Scientist: Which surface of the target does this nanobody cover?

Colleague: A patch of strands and adjoining loops on a cupin type-2 domain-containing protein from Bacteroidota, mixing hydrophobic and charged side chains. All structures and binding effects here are computed, not measured.

Scientist: The target sequence is MNFKDIHTNEKDLETKILFTPNDGKAIAIRLANQAILKEHITTVPAFLICISGETLYEDEQGKSILLKNGDFTSIEPNVKHWLKAISESHLLLLK

The starting nanobody, numbered sequentially along its chain, is DVQLVESGGGLVQPGGSLRLSCAASESIFLKFSMAWYRQGPGEQRELVAVIFGGGSLRYADSVKGRFTISRDNAKNMVYLLMSNLRPEDTAVYYCNRFINGPWGQGTQVTVSS

Backbone model:
């Protein structure tokens, strides 16, 4: 899902709540080209946004999403997941 | 323990075709992004093709338009259809998870005039 695709485009200003963090943290992530974030879990719900670059998100439940500029995904608590940068990527993690 | 077994390699003439097969011991691999790699003599292993878990495909520039990656979830198989083969395609071919996984023995493809 992409930020450009979530609005109706009926008004000059439109807002939509995408995620309500449990911990109230925003974490900047940089992945070098081809970098891998190994399998891990989070104990709380999280929301991952690709700001720039291209990164693969996969999880043990079979979710496999190629994230590009403005793409996002939720991360389910206690589900093993991993990332691989196809190119140098900058991401935002909300939790 | 998950195992990947490559097969279908052989000796072919330039312009020929081969279909490589990758048998997965467990169906869980069918949910992940899978890839074919190759390693020529004295060369580093290089990515050839990817089938992402979401179904998108990606190819190395050197094989684009000639190679097709696919999978058959019912048979726990990943395939690489190679067409219009060139001497430069001579290598040992491996399948693996795109991100991480154990390497098998591979299957030799030799393209020789």

What does p.Ser33Asn do in CDR1?

Colleague: It ranks far lower than the start. Ser33 hydrogen-bonds to the target's Glu58 through both backbone and side chain, whereas the Asn design has no reliable pose. The larger amide may not fit where the hydroxyl does.

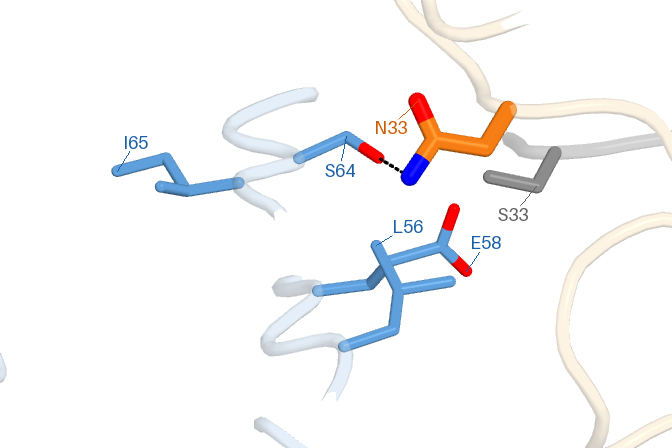
p.Ser33Asn near the target's Glu58 and Ser64, with the old side chain gray, the new one orange and target residues blue. Here and below, any dashes link polar atoms that lie close in one sampled model; the text goes by what most predictions agree on, which may be fewer bonds.

Scientist: And p.Phe32Leu, next door?

Colleague: That is expected to help. Phe32 rests on the target's Trp82, while Leu also lies against Glu58 and Gly62, perhaps because a smaller, branched side chain settles in more easily. Although the binder's Gly53 loses its backbone hydrogen bond to the target's Ser64, this becomes the best design so far.

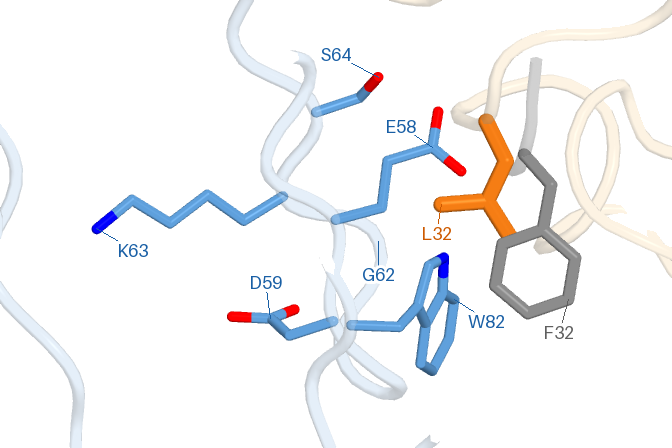
p.Phe32Leu with the target's Glu58, Gly62 and Trp82.

Scientist: What about p.Ser33Gln/p.Phe52Tyr on that design?

Colleague: It is predicted to bind far more weakly. Ser33 now hydrogen-bonds to the target's Glu58 and Ser64, and Phe52 in CDR2 sits against Leu56 and Leu66. With both replaced, no dependable pose emerges. Crowding at 33 is plausible, but Tyr's share is unknown.

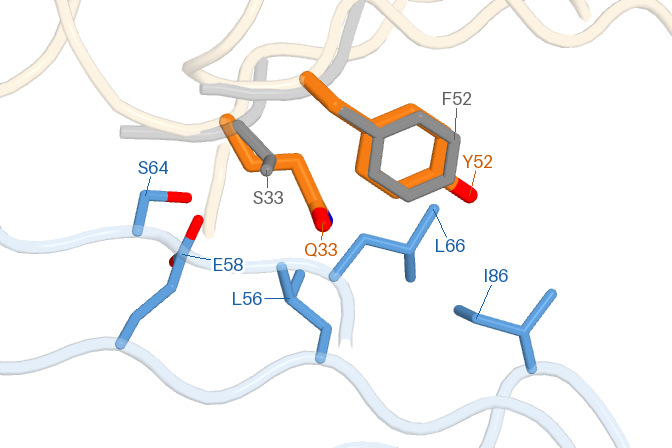
p.Ser33Gln/p.Phe52Tyr laid onto the earlier design's pose, by the target's Leu56, Glu58, Ser64 and Leu66.

Scientist: How does p.Gly53Asp/p.Phe98Tyr fare?

Colleague: It ranks far lower, and its placement is uncertain. Gly53 in CDR2 only grazes the target's Ser64, while Phe98 in CDR3 lies on Leu56, Lys84 and Ile86. Either added polar group could be responsible.

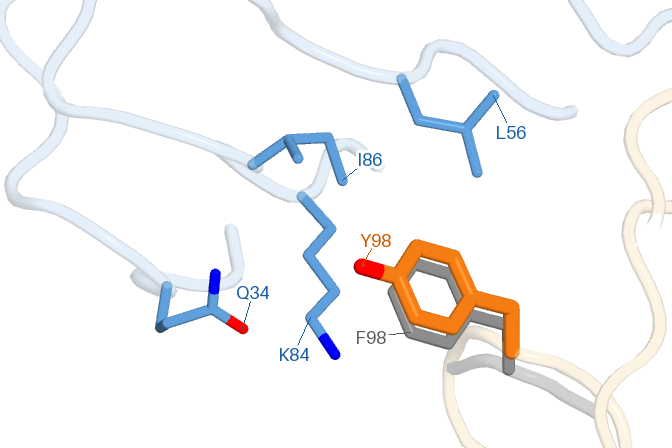
p.Phe98Tyr with the target's Leu56, Lys84 and Ile86.

Scientist: And p.Ser33Lys?

Colleague: Much weaker binding is predicted. Lys could in principle pair with the target's Glu58, but serine's hydrogen bonds give way to no convincing pose. With Asn and Gln, this suggests the site needs something small.

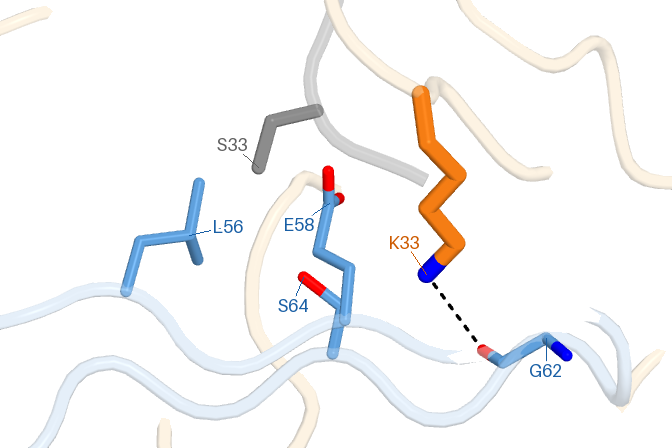
p.Ser33Lys near the target's Leu56, Glu58 and Ser64.

Scientist: What happens with p.Ile28Leu in CDR1?

Colleague: The ranking hardly moves, so Ile stays. It brushes the target's loop at Glu60 and Gln61, along with Gly62, and Leu brushes only Glu60 and Gly62. Such light contact probably cannot distinguish the isomers.

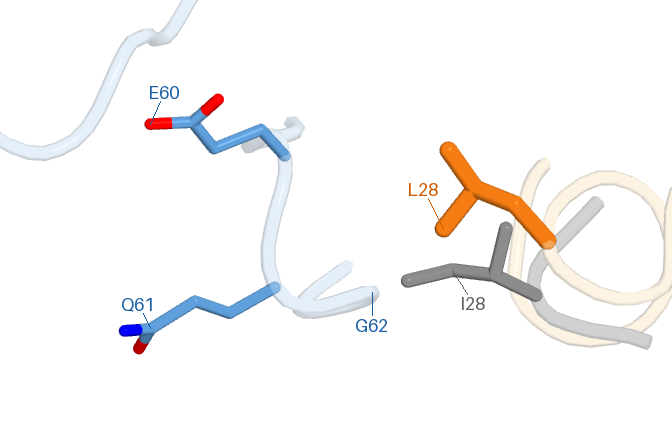
p.Ile28Leu beside the target's Glu60, Gln61 and Gly62.

Scientist: And the combination p.Ile28Leu/p.Leu32Phe?

Colleague: It is expected to hurt. Phe32 meets the target's Glu58 and Trp82 but misses Gly62, as does the binder's Lys31, and Leu28 has no lasting contact. Gly53 regains its hydrogen bond to Ser64, evidently without compensating. Since Leu28 alone is neutral, Phe32 is the likelier cause.

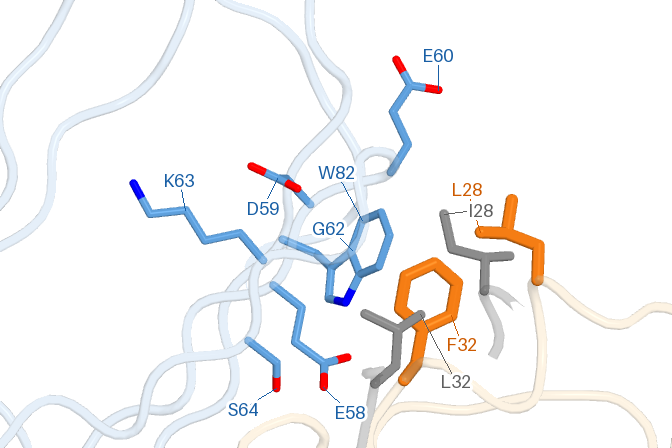
p.Ile28Leu/p.Leu32Phe with the target's Glu58, Glu60, Gly62 and Trp82.

Scientist: What of p.Leu32Met/p.Gly53Leu?

Colleague: This design ranks far lower. Leu32's fit against the target's Glu58, Gly62 and Trp82 is replaced by an unresolved pose. A side chain at 53 might crowd the target's Ser64, but the mutations cannot be judged separately.

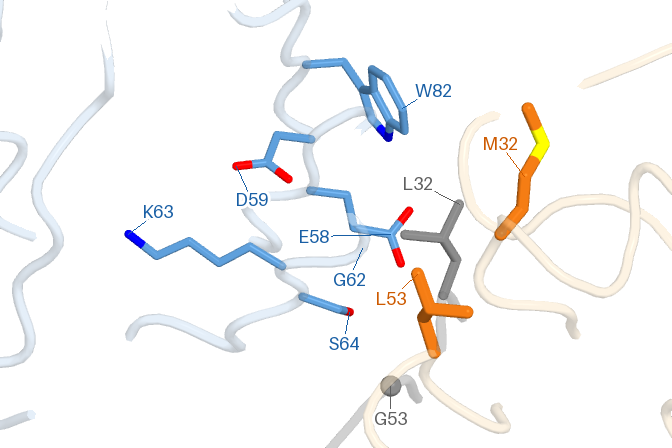
p.Leu32Met/p.Gly53Leu near the target's Glu58, Gly62, Ser64 and Trp82.

Scientist: In CDR3, what does p.Ile99Val do?

Colleague: It is predicted to bind more tightly and becomes the best design so far. Val keeps Ile's contacts with the target's Ile36, Trp82 and Lys84 but gives up Leu56, while the binder's Arg97 comes to rest on Trp82. Removing one carbon may let the loop seat better.

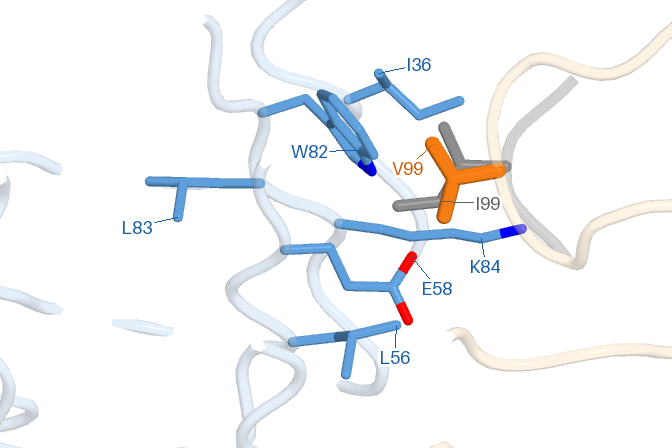
p.Ile99Val among the target's Ile36, Leu56, Trp82 and Lys84.

Scientist: From there, p.Leu32Tyr/p.Val99Ile?

Colleague: That is expected to hurt a lot. Tyr32 keeps Leu's partners and adds a hydrogen bond to the backbone of the target's Asp59. Ile99 trades Ile36 for Leu56, and the binder's Ile28 loses its packing against Gly62. Both positions have favored smaller residues, so both mutations may contribute.

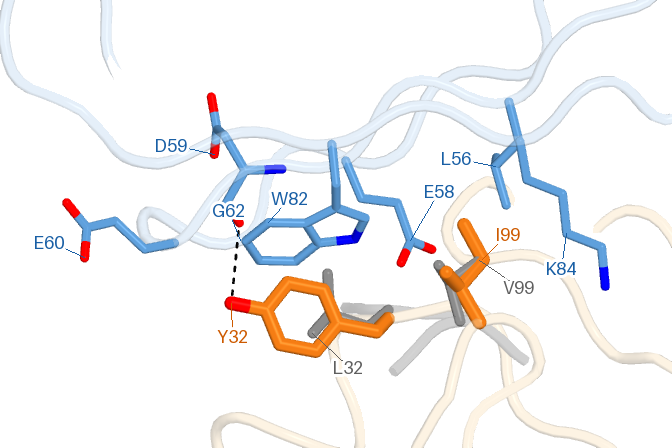
p.Leu32Tyr/p.Val99Ile with the target's Leu56, Asp59, Gly62 and Trp82.

Scientist: How about p.Leu30Met/p.Phe98Leu?

Colleague: It ranks higher, so both mutations carry forward in the best design so far. Position 30 in CDR1 makes no stable target contact with either residue. Leu98 only skims the target's Leu56, Lys84 and Ile86, where Phe packs firmly, and the binder's Phe52 loses Leu56. These thinner contacts don't explain the gain, and neither mutation can be credited alone.

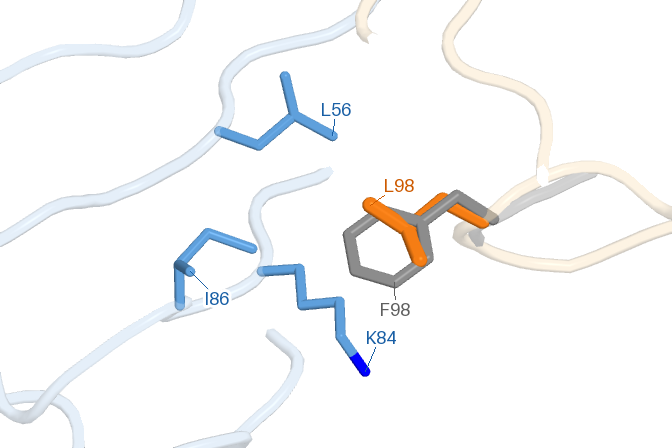
p.Phe98Leu with the target's Leu56, Lys84 and Ile86.

Scientist: Then p.Leu98Glu?

Colleague: The prediction is for far weaker binding. Yet Glu lies closer than Leu against the same target residues, adding a salt bridge and a backbone hydrogen bond to Lys84. The contacts don't account for the drop, though shielding a charge from water beside Leu56 and Ile86 may be costly.

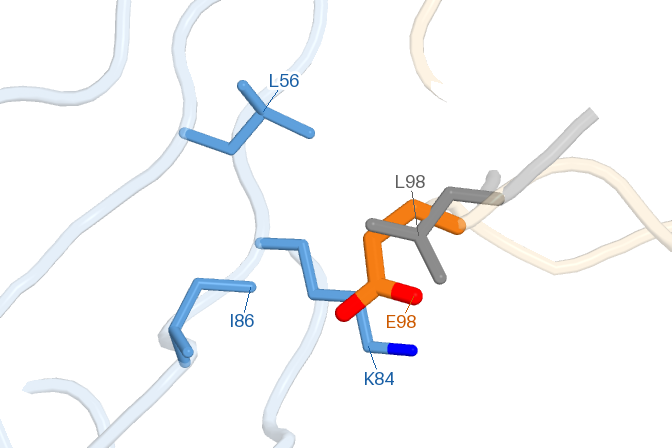
p.Leu98Glu by the target's Leu56, Lys84 and Ile86.

Scientist: What does p.Gly53Arg do?

Colleague: It ranks far lower. Where Gly barely reaches the target's Ser64, Arg presses on it and hydrogen-bonds to the backbone of Gly62. Elsewhere, the binder's Leu98 gains packing on Leu56, but Val99 loses Ile36 and Lys84. Added bulk may shift the nanobody, which would also fit the designs containing Asp53 or Leu53.

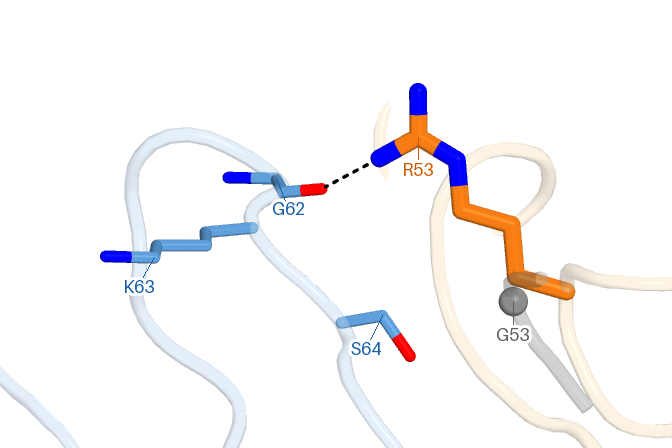
p.Gly53Arg beside the target's Gly62, Lys63 and Ser64.

Scientist: And p.Ile28Leu on the best design so far?

Colleague: Predicted binding is essentially unchanged, and Ile is kept. Both side chains just skirt the target's Glu60, Gln61 and Gly62.

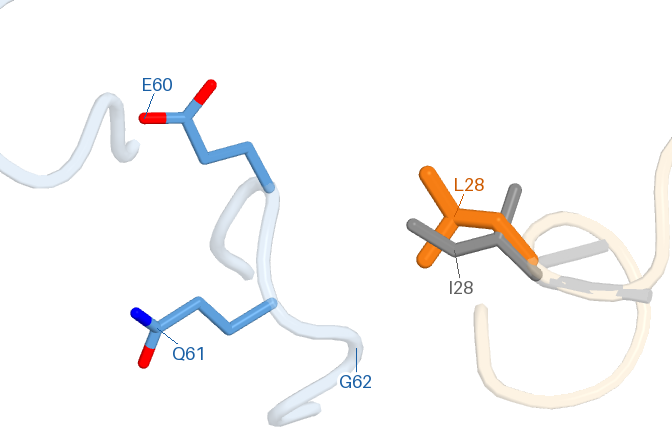
p.Ile28Leu near the target's Glu60, Gln61 and Gly62.

Scientist: What about p.Ser56Asn in CDR2?

Colleague: It ranks about level and is not adopted. Ser lightly touches the target's Leu66, and Asn also grazes Lys68, apparently too loosely to matter.

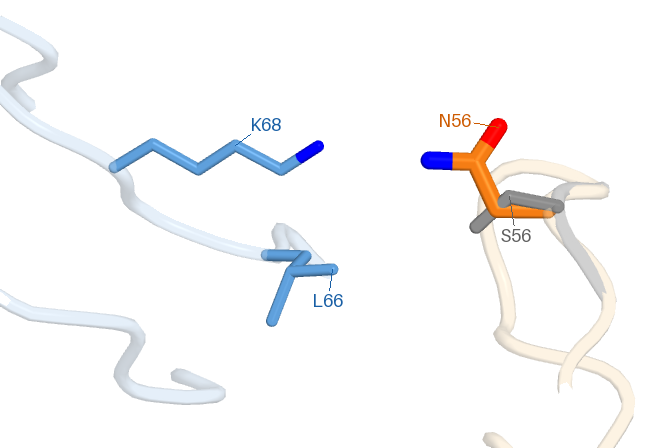
p.Ser56Asn next to the target's Leu66 and Lys68.

Scientist: And p.Ile28Leu/p.Met34Asn?

Colleague: No real change is expected, so neither is retained. Leu28 makes the same glancing contacts as Ile, and neither Met nor Asn at 34 in CDR1 steadily engages the target.

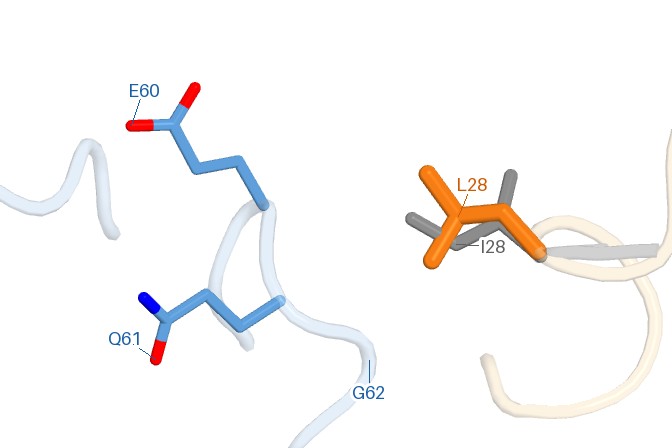
p.Ile28Leu alongside the target's Glu60, Gln61 and Gly62.

Scientist: Which design is best overall?

Colleague: The one with p.Leu30Met/p.Phe32Leu/p.Phe98Leu/p.Ile99Val. It ranks far higher than the start, with moderate confidence in the predicted interface. Its sequence is DVQLVESGGGLVQPGGSLRLSCAASESIFMKLSMAWYRQGPGEQRELVAVIFGGGSLRYADSVKGRFTISRDNAKNMVYLLMSNLRPEDTAVYYCNRLVNGPWGQGTQVTVSS

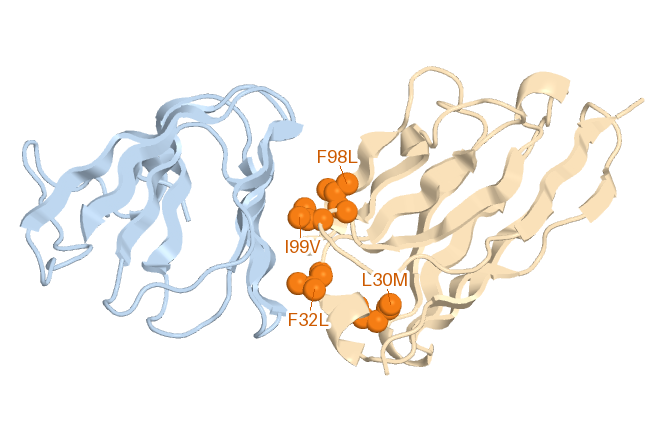
The final complex, with the target pale blue, the binder pale orange and side chains that differ from the start as orange spheres.

Scientist: So what does this target want from a binder?

Colleague: The predictions favor compact side chains at the core: Ser33 hydrogen-bonding to the target's Glu58 and Ser64, Leu32 against Glu58, Gly62 and Trp82, and Val99 against Ile36, Trp82 and Lys84. They also favor glycine at 53 and an uncharged residue at 98, where Leu is supported only together with Met30.

Around that core, the binder's Lys31 rests on Gly62, Phe52 covers Leu66 and Ile86, and Arg58 forms a salt bridge with Glu54, despite lying near the like-charged Lys68. None of these is varied alone, so their ideal side chains remain open. The swaps at binder positions 28, 34 and 56 make little difference.

The predictions argue against larger residues at 33 or 53, aromatics at 32 and Glu at 98, even where the replacement adds a hydrogen bond or salt bridge.